The starting design is an antibody Fv directed at a DUF3883 domain-containing protein from the Telluria group. Every structure and binding outcome here is a computed prediction, with nothing measured.

Target: MMDSPEKFATSLISLALVRKGYTTSKEIRYGNGLRADLFAVGKIGDVEENFVVEVRAIPDHRSTPPKPDALRARYKAAFGVTVYLAFFVDKEDLLIVDDQLQKRMRFSDEQIRLEPISLQAAPRLDLTTS

Starting design: VH: DVQLQESGPSLVKPSQTLSLTCSVTGDSITSHLSSWIRKFPGNRLEYMGYVLDKEFISYNPSLKSRISITRDTSKNQYYLDLNSVTTEDTATYYCANTPRNYWGQGTLVTVSA VL: DIVLTQSPATLSVTPGNSVSLSCRASQSVSIGLHWYQQKSHESPRLLIKFKTVRESGIPSRFSGSGSGTDFTLSINSVETEDFGMYFCQQNYNDPYTFGGGTKLEIK

Folding the sequences together gives this model.
């Protein structure tokens, strides 16, 4: 059982990326005091890519005003790499991710919602079904 | 393309303030870590400090109360002020956006009476 | 401050041979270790970021590896254009720091 919704969502994203051939590092510190949840390195075709994933928990889909463009810009300025956001909607047990991250994880065709996750049942989320 | 260019005096007298400007073109300075790095004679590099935004500013402790890095987003420029210089501050000064690969050409500043 | 110790200070090599440059950190910097090249009269150029990731446009003969404290830049089949200074740099903790450099020179 994960200690927080953010850590649980981070682990799901990391597992999906690893199944797609990425190497991931968790809890990456950048010396300006910012921390990212994941750093990923991998290839799509012949192109090597690297990116940060920052995961934020929000209480429900309407109550927290995360400003996605501003968050991406700040993290990109700090880390100097492509940044993807993921929001774990705590009260709805949903993971909403950037569509480019979804493509790397094989979610559905726009902002992706995962099945609600019960803490008493291990998640059976199929993040990488071929 | 993103370009950085240093400008300012090449000669400064001891005890004065060294003031340099980094002019950035091709992208907004708000999309970058605004940094100053210097190279001493003998090829030693020192990361002087950076500004990400008003909450995240870092200065090398060796330069503590002497250094200030400020920004003017309307001009897309950022600045180095180094107070009370001595001959030991003679170096080539670079503005840079690291770990990205954007560096100015460097400007040699000599501190001499 | 995190001290980065580079060795050797000077490395003489015949073009075509392979070399390894060492950078040791005084404490873990995780993957926050980067490698720069600086040739005479040029600005530094990023080679490897985040320990292992080759920057776009950098030849495949350059590679990075290591742990959280011991890092290696490898250059397979050194070319004459590779001679110059090499620096490691960490951005894991403030202040950011550079290593003392390794001079790669023709034997």

Numbering runs sequentially along each chain. H: and L: mark the binder's heavy and light chains, and unprefixed residues are the target's.

The heavy chain meets a target helix, where H:Asp53 and H:Glu55 form salt bridges with Arg74, H:Leu52 rests on Ala77 and Ala78, and H:Arg100 lies near the similarly charged Lys76. L:Ile31, L:Phe50 and L:Val53 cover a strand surface around Phe39. CDR-L3 follows Arg29, Tyr30 and Gly31, with H:Pro99 also against Tyr30.

## Mutant 1

Changing L: lysine 49 to glutamate and L: valine 53 to isoleucine is predicted to diminish binding sharply. No reliable pose emerges. Framework residue L:Lys49 only grazes Asn50 and Val81, whereas L:Val53 sits against Phe39, Val41 and Asn50. Either charge reversal or crowding could be responsible.

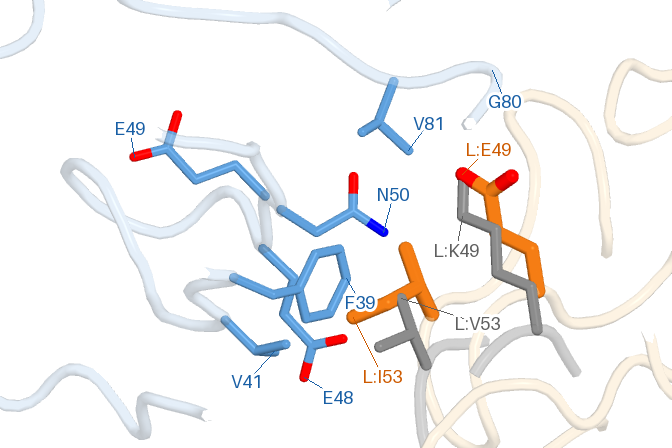
L: lysine 49 to glutamate and L: valine 53 to isoleucine near Phe39, Val41 and Asn50, with old side chains gray, new ones orange and target residues blue. Throughout, dashed lines are the polar contacts of just the one model drawn; only those that persist from model to model count as bonds in the text.

## Mutant 2

Together, H: threonine 30 to arginine and H: proline 99 to tyrosine are predicted to impair binding severely. The pose becomes uncertain. H:Thr30 has no consistent target contact, so suspicion falls on H:Pro99, whose compact ring lies on Tyr30 and may shape CDR-H3.

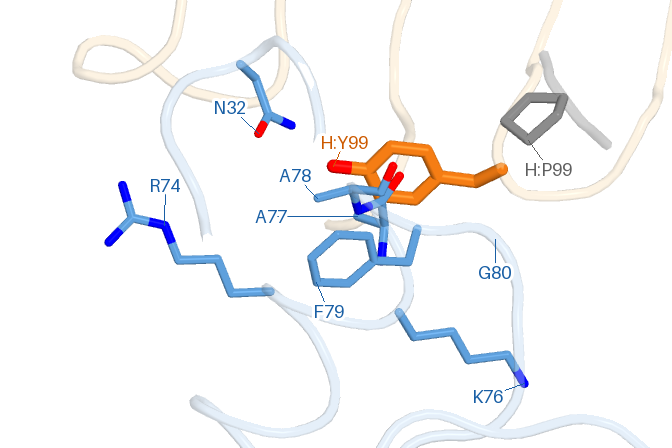
H: proline 99 to tyrosine, overlaid on the earlier pose near Lys76, Ala78 and Phe79.

## Mutant 3

This mutant takes H: threonine 30 to alanine and H: tyrosine 50 to phenylalanine, and is predicted to diminish binding greatly. No dependable complex results. Both substitutions remove a hydroxyl, but only H:Tyr50 even brushes the target, at Gly31 and Asn32. The contacts leave the loss unexplained.

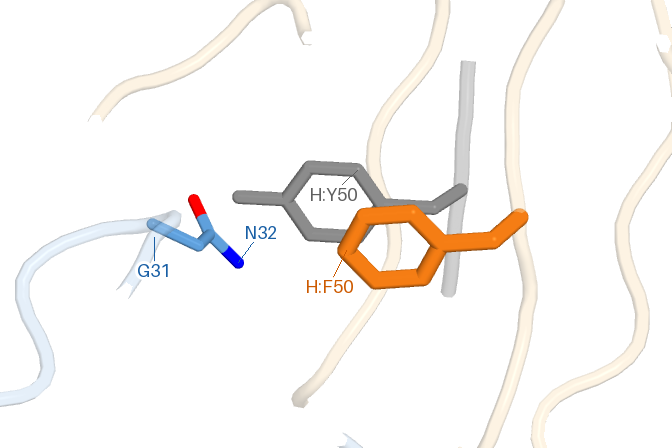
H: tyrosine 50 to phenylalanine beside Gly31 and Asn32.

## Mutant 4

Pairing L: phenylalanine 50 to leucine with L: asparagine 93 to aspartate is predicted to impair binding badly. The model finds no settled placement. Leucine may cover Phe39 less well than an aromatic ring. Aspartate could in principle suit Arg29, asparagine's hydrogen-bond partner, but the pair shows no benefit.

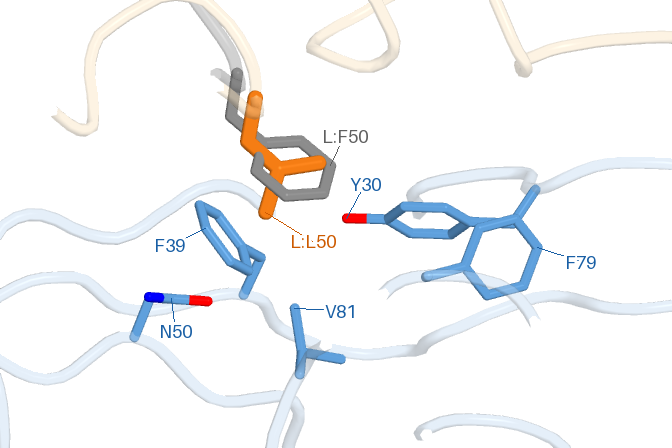
L: phenylalanine 50 to leucine near Tyr30, Phe39 and Phe79.

## Mutant 5

With H: tyrosine 50 to phenylalanine and L: asparagine 93 to tyrosine, the mutant is predicted to diminish binding steeply. Its placement is unreliable. The amide that bonds to Arg29 is gone, and a second loss with H:Phe50 hints that the hydroxyl near Gly31 and Asn32 matters.

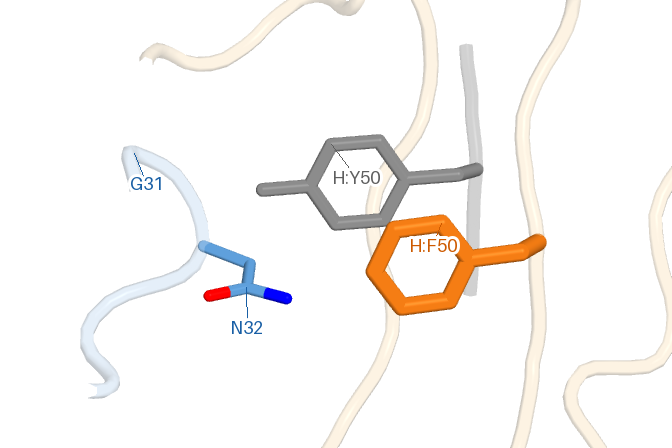
H: tyrosine 50 to phenylalanine, shown with Gly31 and Asn32.

## Mutant 6

Changing H: phenylalanine 56 to tyrosine and L: tyrosine 92 to asparagine is predicted to improve binding. The heavy-chain ring moves from Gly33, Leu34 and Arg74 to Asn32, whose polar surroundings may suit a hydroxyl. L:Asn92 only skims Arg29 and Gly31, where tyrosine leaned on Arg29. Either substitution could account for the gain, and both are kept in the best design so far.

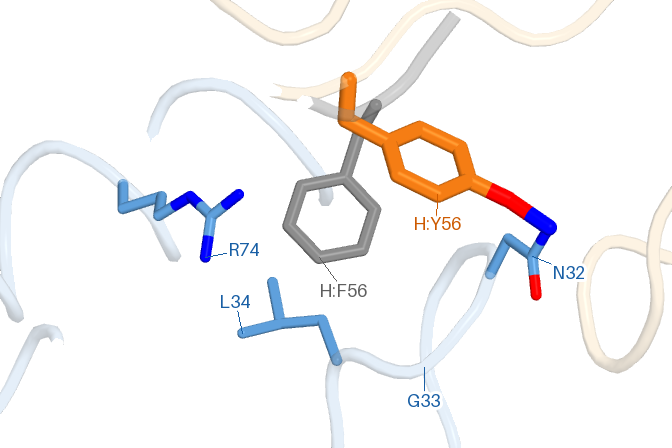
H: phenylalanine 56 to tyrosine among Asn32, Gly33, Leu34 and Arg74.

## Mutant 7

The combination of L: asparagine 93 to tyrosine and L: aspartate 94 to proline is predicted to impair binding. Either side chain at L:93 makes only marginal contact with Arg29. Proline rests on Gly31 but gives up aspartate's hydrogen bond and packing with Asn32, the likelier cost.

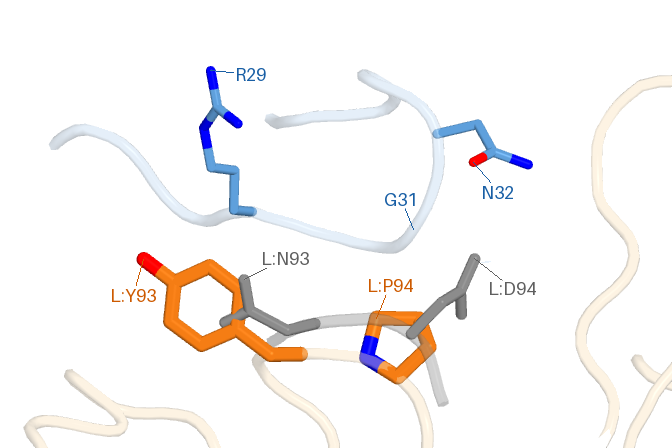
L: asparagine 93 to tyrosine and L: aspartate 94 to proline along Arg29, Gly31 and Asn32.

## Mutant 8

Here H: aspartate 53 to glutamate accompanies L: aspartate 94 to tyrosine, and the pair is predicted to diminish binding drastically. No trustworthy pose remains. Glutamate keeps the charge, but its length may misalign the Arg74 salt bridge. Tyrosine, like proline, may be a poor replacement for aspartate against Asn32.

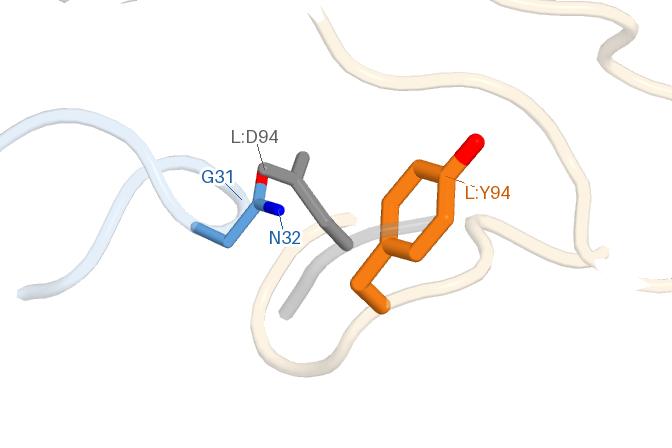
L: aspartate 94 to tyrosine next to Gly31 and Asn32.

## Mutant 9

Trimming H: aspartate 53 to glycine and H: tyrosine 56 to serine is predicted to impair binding heavily. The binder has no definite placement. CDR-H2 loses both a carboxylate facing Arg74 and the ring against Asn32, and such small residues probably cannot fill either role.

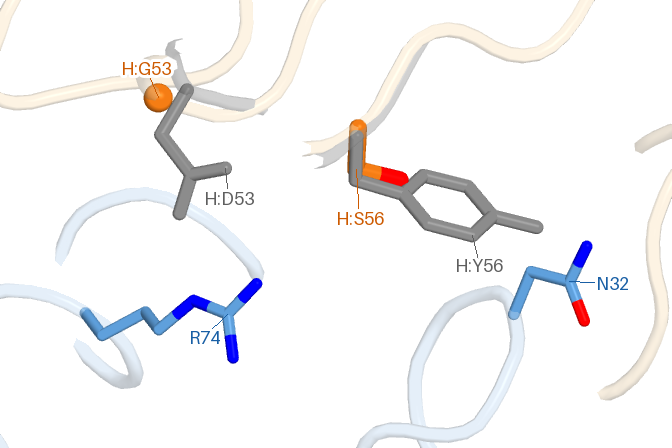
H: aspartate 53 to glycine and H: tyrosine 56 to serine, overlaid on the earlier pose by Arg74 and Asn32.

## Mutant 10

Converting H: serine 31 to aspartate and H: histidine 32 to aspartate is predicted to diminish binding sharply. The complex is no longer clearly defined. Both original residues just reach Ala77. Adjacent carboxylates may repel each other or shed water reluctantly there, despite nearby Lys76.

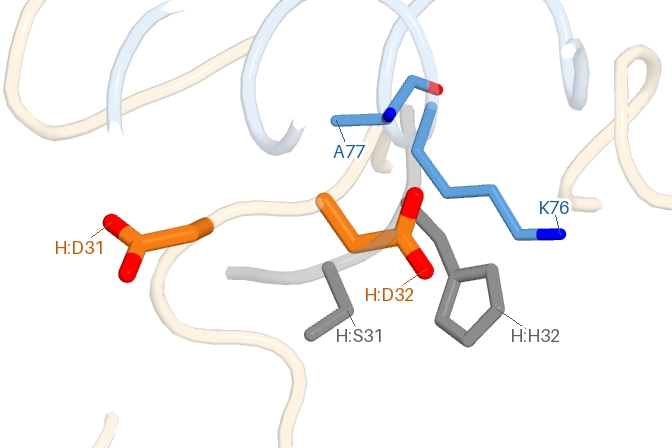
H: serine 31 to aspartate and H: histidine 32 to aspartate, overlaid on the earlier pose near Lys76 and Ala77.

## Mutant 11

A mutant with H: leucine 33 to phenylalanine and L: serine 30 to alanine is predicted to impair binding greatly. It yields no credible pose. H:Leu33 lightly touches Ala77 and Ala78, where a ring might crowd the helix, while alanine removes a hydroxyl at the edge of Ile28.

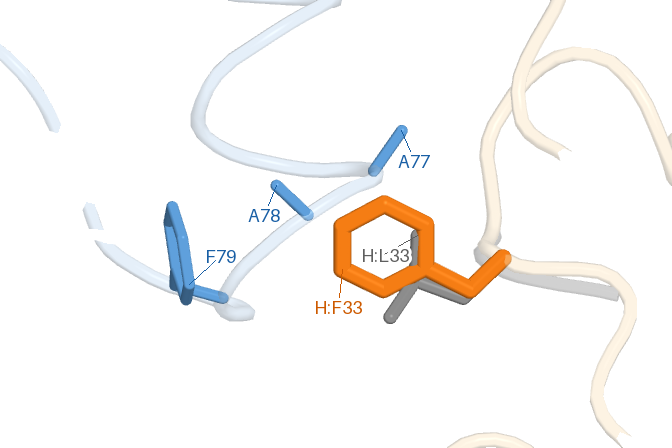
H: leucine 33 to phenylalanine, overlaid on the earlier pose by Ala77, Ala78 and Phe79.

## Mutant 12

Combining H: aspartate 53 to glutamate with L: phenylalanine 50 to leucine is predicted to diminish binding severely. Again the pose is unresolved. The pair alters the Arg74 salt-bridge partner and removes a ring that now spans Tyr30, Phe39 and Val81. Either could be costly.

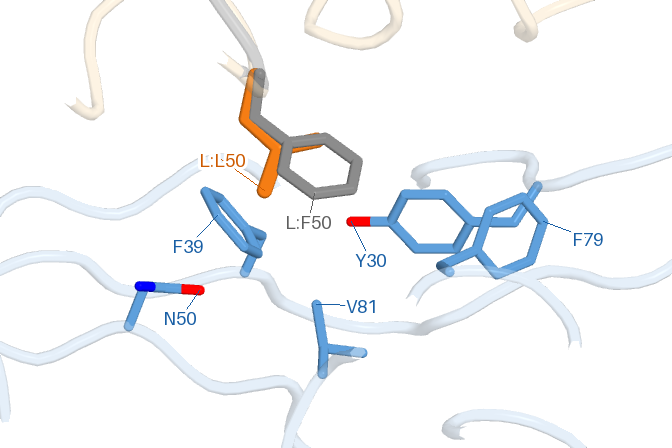
L: phenylalanine 50 to leucine, overlaid on the earlier pose among Tyr30, Phe39 and Val81.

## Mutant 13

Changing L: serine 30 to asparagine and L: asparagine 91 to serine is predicted to boost binding. Where serine merely brushed Ile28, the longer L:Asn30 hydrogen-bonds to the Glu27 backbone. L:Ser91 trades a backbone bond with Gly31 for packing on Tyr30, which H:Pro99 also regains, although L:Phe50 leaves Val81. The new bond and closer fit around Tyr30 may both help. Both substitutions carry forward.

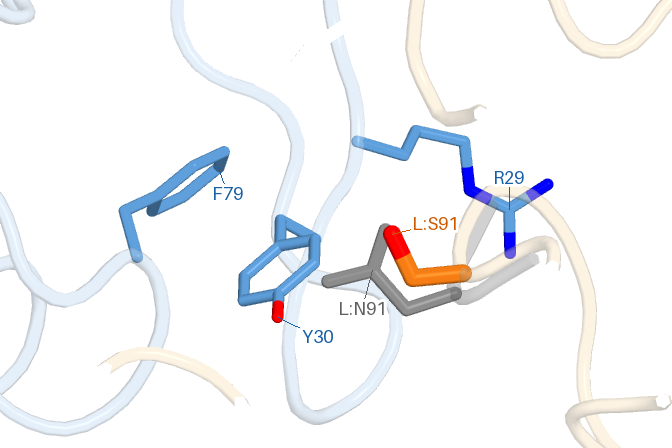
L: asparagine 91 to serine near Arg29, Tyr30 and Phe79.

## Mutant 14

Taking L: serine 91 to aspartate and L: asparagine 92 to glutamine is predicted to impair binding substantially. Both new residues make backbone hydrogen bonds with Gly31, and L:92 still bonds to Arg29. However, L:91 and H:Pro99 come off Tyr30, L:Ile31 leaves Ser25, and L:Phe50 exchanges Phe79 for Val81. The added bonds apparently cannot offset lost packing and a possibly buried charge.

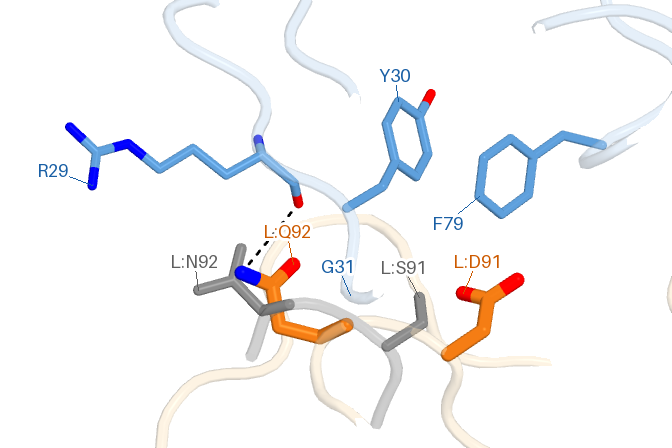
L: serine 91 to aspartate and L: asparagine 92 to glutamine beside Arg29, Tyr30 and Gly31.

## Mutant 15

Together, H: leucine 52 to glutamine and H: proline 99 to leucine are predicted to diminish binding greatly. H:Leu99 still meets Tyr30, but glutamine only grazes Ala78 and nearby residues, where H:Leu52 fitted against Arg74, Ala77 and Ala78. L:Val53 also leaves Val41. Losing nonpolar cover on the helix plausibly outweighs new hydrogen bonds to Gly80 and Asn32.

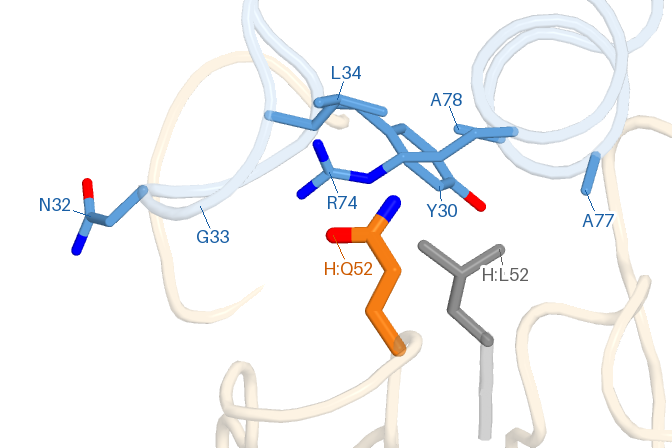
H: leucine 52 to glutamine near Tyr30, Arg74, Ala77 and Ala78.

## Mutant 16

Pairing H: serine 31 to arginine with L: tyrosine 96 to leucine is predicted to improve binding. Arginine, like serine, hardly reaches Ala77. L:Leu96 settles against Tyr30, where tyrosine lay on Gly31, and H:Tyr50 joins it. Better enclosure of Tyr30 is the likelier explanation, though neither substitution is tested alone. This becomes the best design so far.

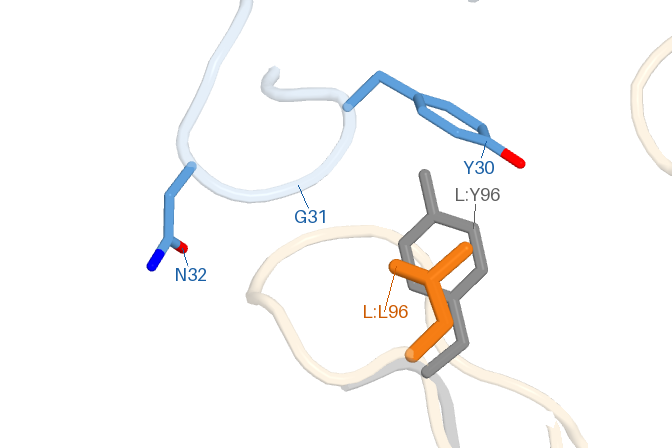
L: tyrosine 96 to leucine beside Tyr30, Gly31 and Asn32.

## Mutant 17

Changing H: proline 99 to arginine and L: phenylalanine 50 to leucine is predicted to impair binding. Arginine retains Tyr30 and adds Ala78, but leucine holds Phe39 without reaching Phe79. H:Leu52 loses Arg74, and H:Arg100 leaves Gly80. This thinner packing seems to outweigh a new L:Lys49 bond to the Gly80 backbone and the separation of H:Arg100 from Lys76.

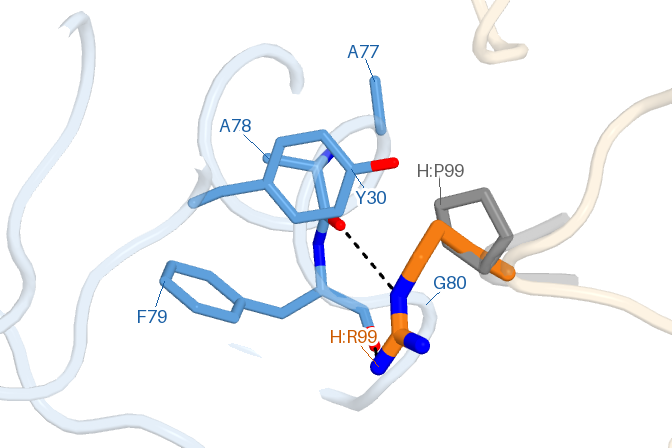
H: proline 99 to arginine near Tyr30, Ala78 and Gly80.

## The resulting design

Mutant 16 is the best overall. It carries H:Arg31, H:Tyr56, L:Asn30, L:Ser91, L:Asn92 and L:Leu96, has a confidently modelled interface, and is predicted to improve binding greatly over the start.

Final design: VH: DVQLQESGPSLVKPSQTLSLTCSVTGDSITRHLSSWIRKFPGNRLEYMGYVLDKEYISYNPSLKSRISITRDTSKNQYYLDLNSVTTEDTATYYCANTPRNYWGQGTLVTVSA VL: DIVLTQSPATLSVTPGNSVSLSCRASQSVNIGLHWYQQKSHESPRLLIKFKTVRESGIPSRFSGSGSGTDFTLSINSVETEDFGMYFCQQSNNDPLTFGGGTKLEIK

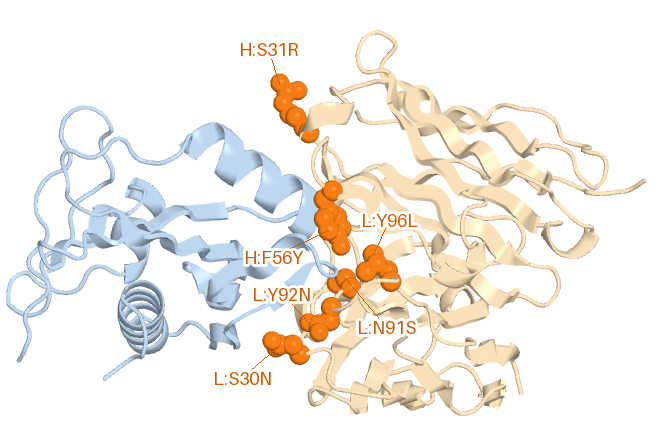
The final complex, with the target pale blue, the binder pale orange and side chains that differ from the start as orange spheres.

The predictions favor close packing around Tyr30, supplied by H:Leu33, H:Tyr50, H:Pro99, L:Leu96 and a small, neutral L:Ser91. The Phe39 surface suits nonpolar L:Ile31 and L:Val53, with aromatic L:Phe50 extending to Phe79. The helix suits leucine at H:52 and a short acid at H:53 opposite Arg74. Along the stretch from Lys26 to Gly33, the models favor hydrogen-bonding residues: L:Asn30, L:Asn92, L:Asp94 and H:Tyr56.

They disfavor paired acids in CDR-H1, a polar H:52, leucine at L:50, replacing H:Asp53, H:Pro99 or L:Asp94, and gaining hydrogen bonds at the expense of Tyr30 packing. Because every mutant changes a pair of residues, each single-position preference remains an inference.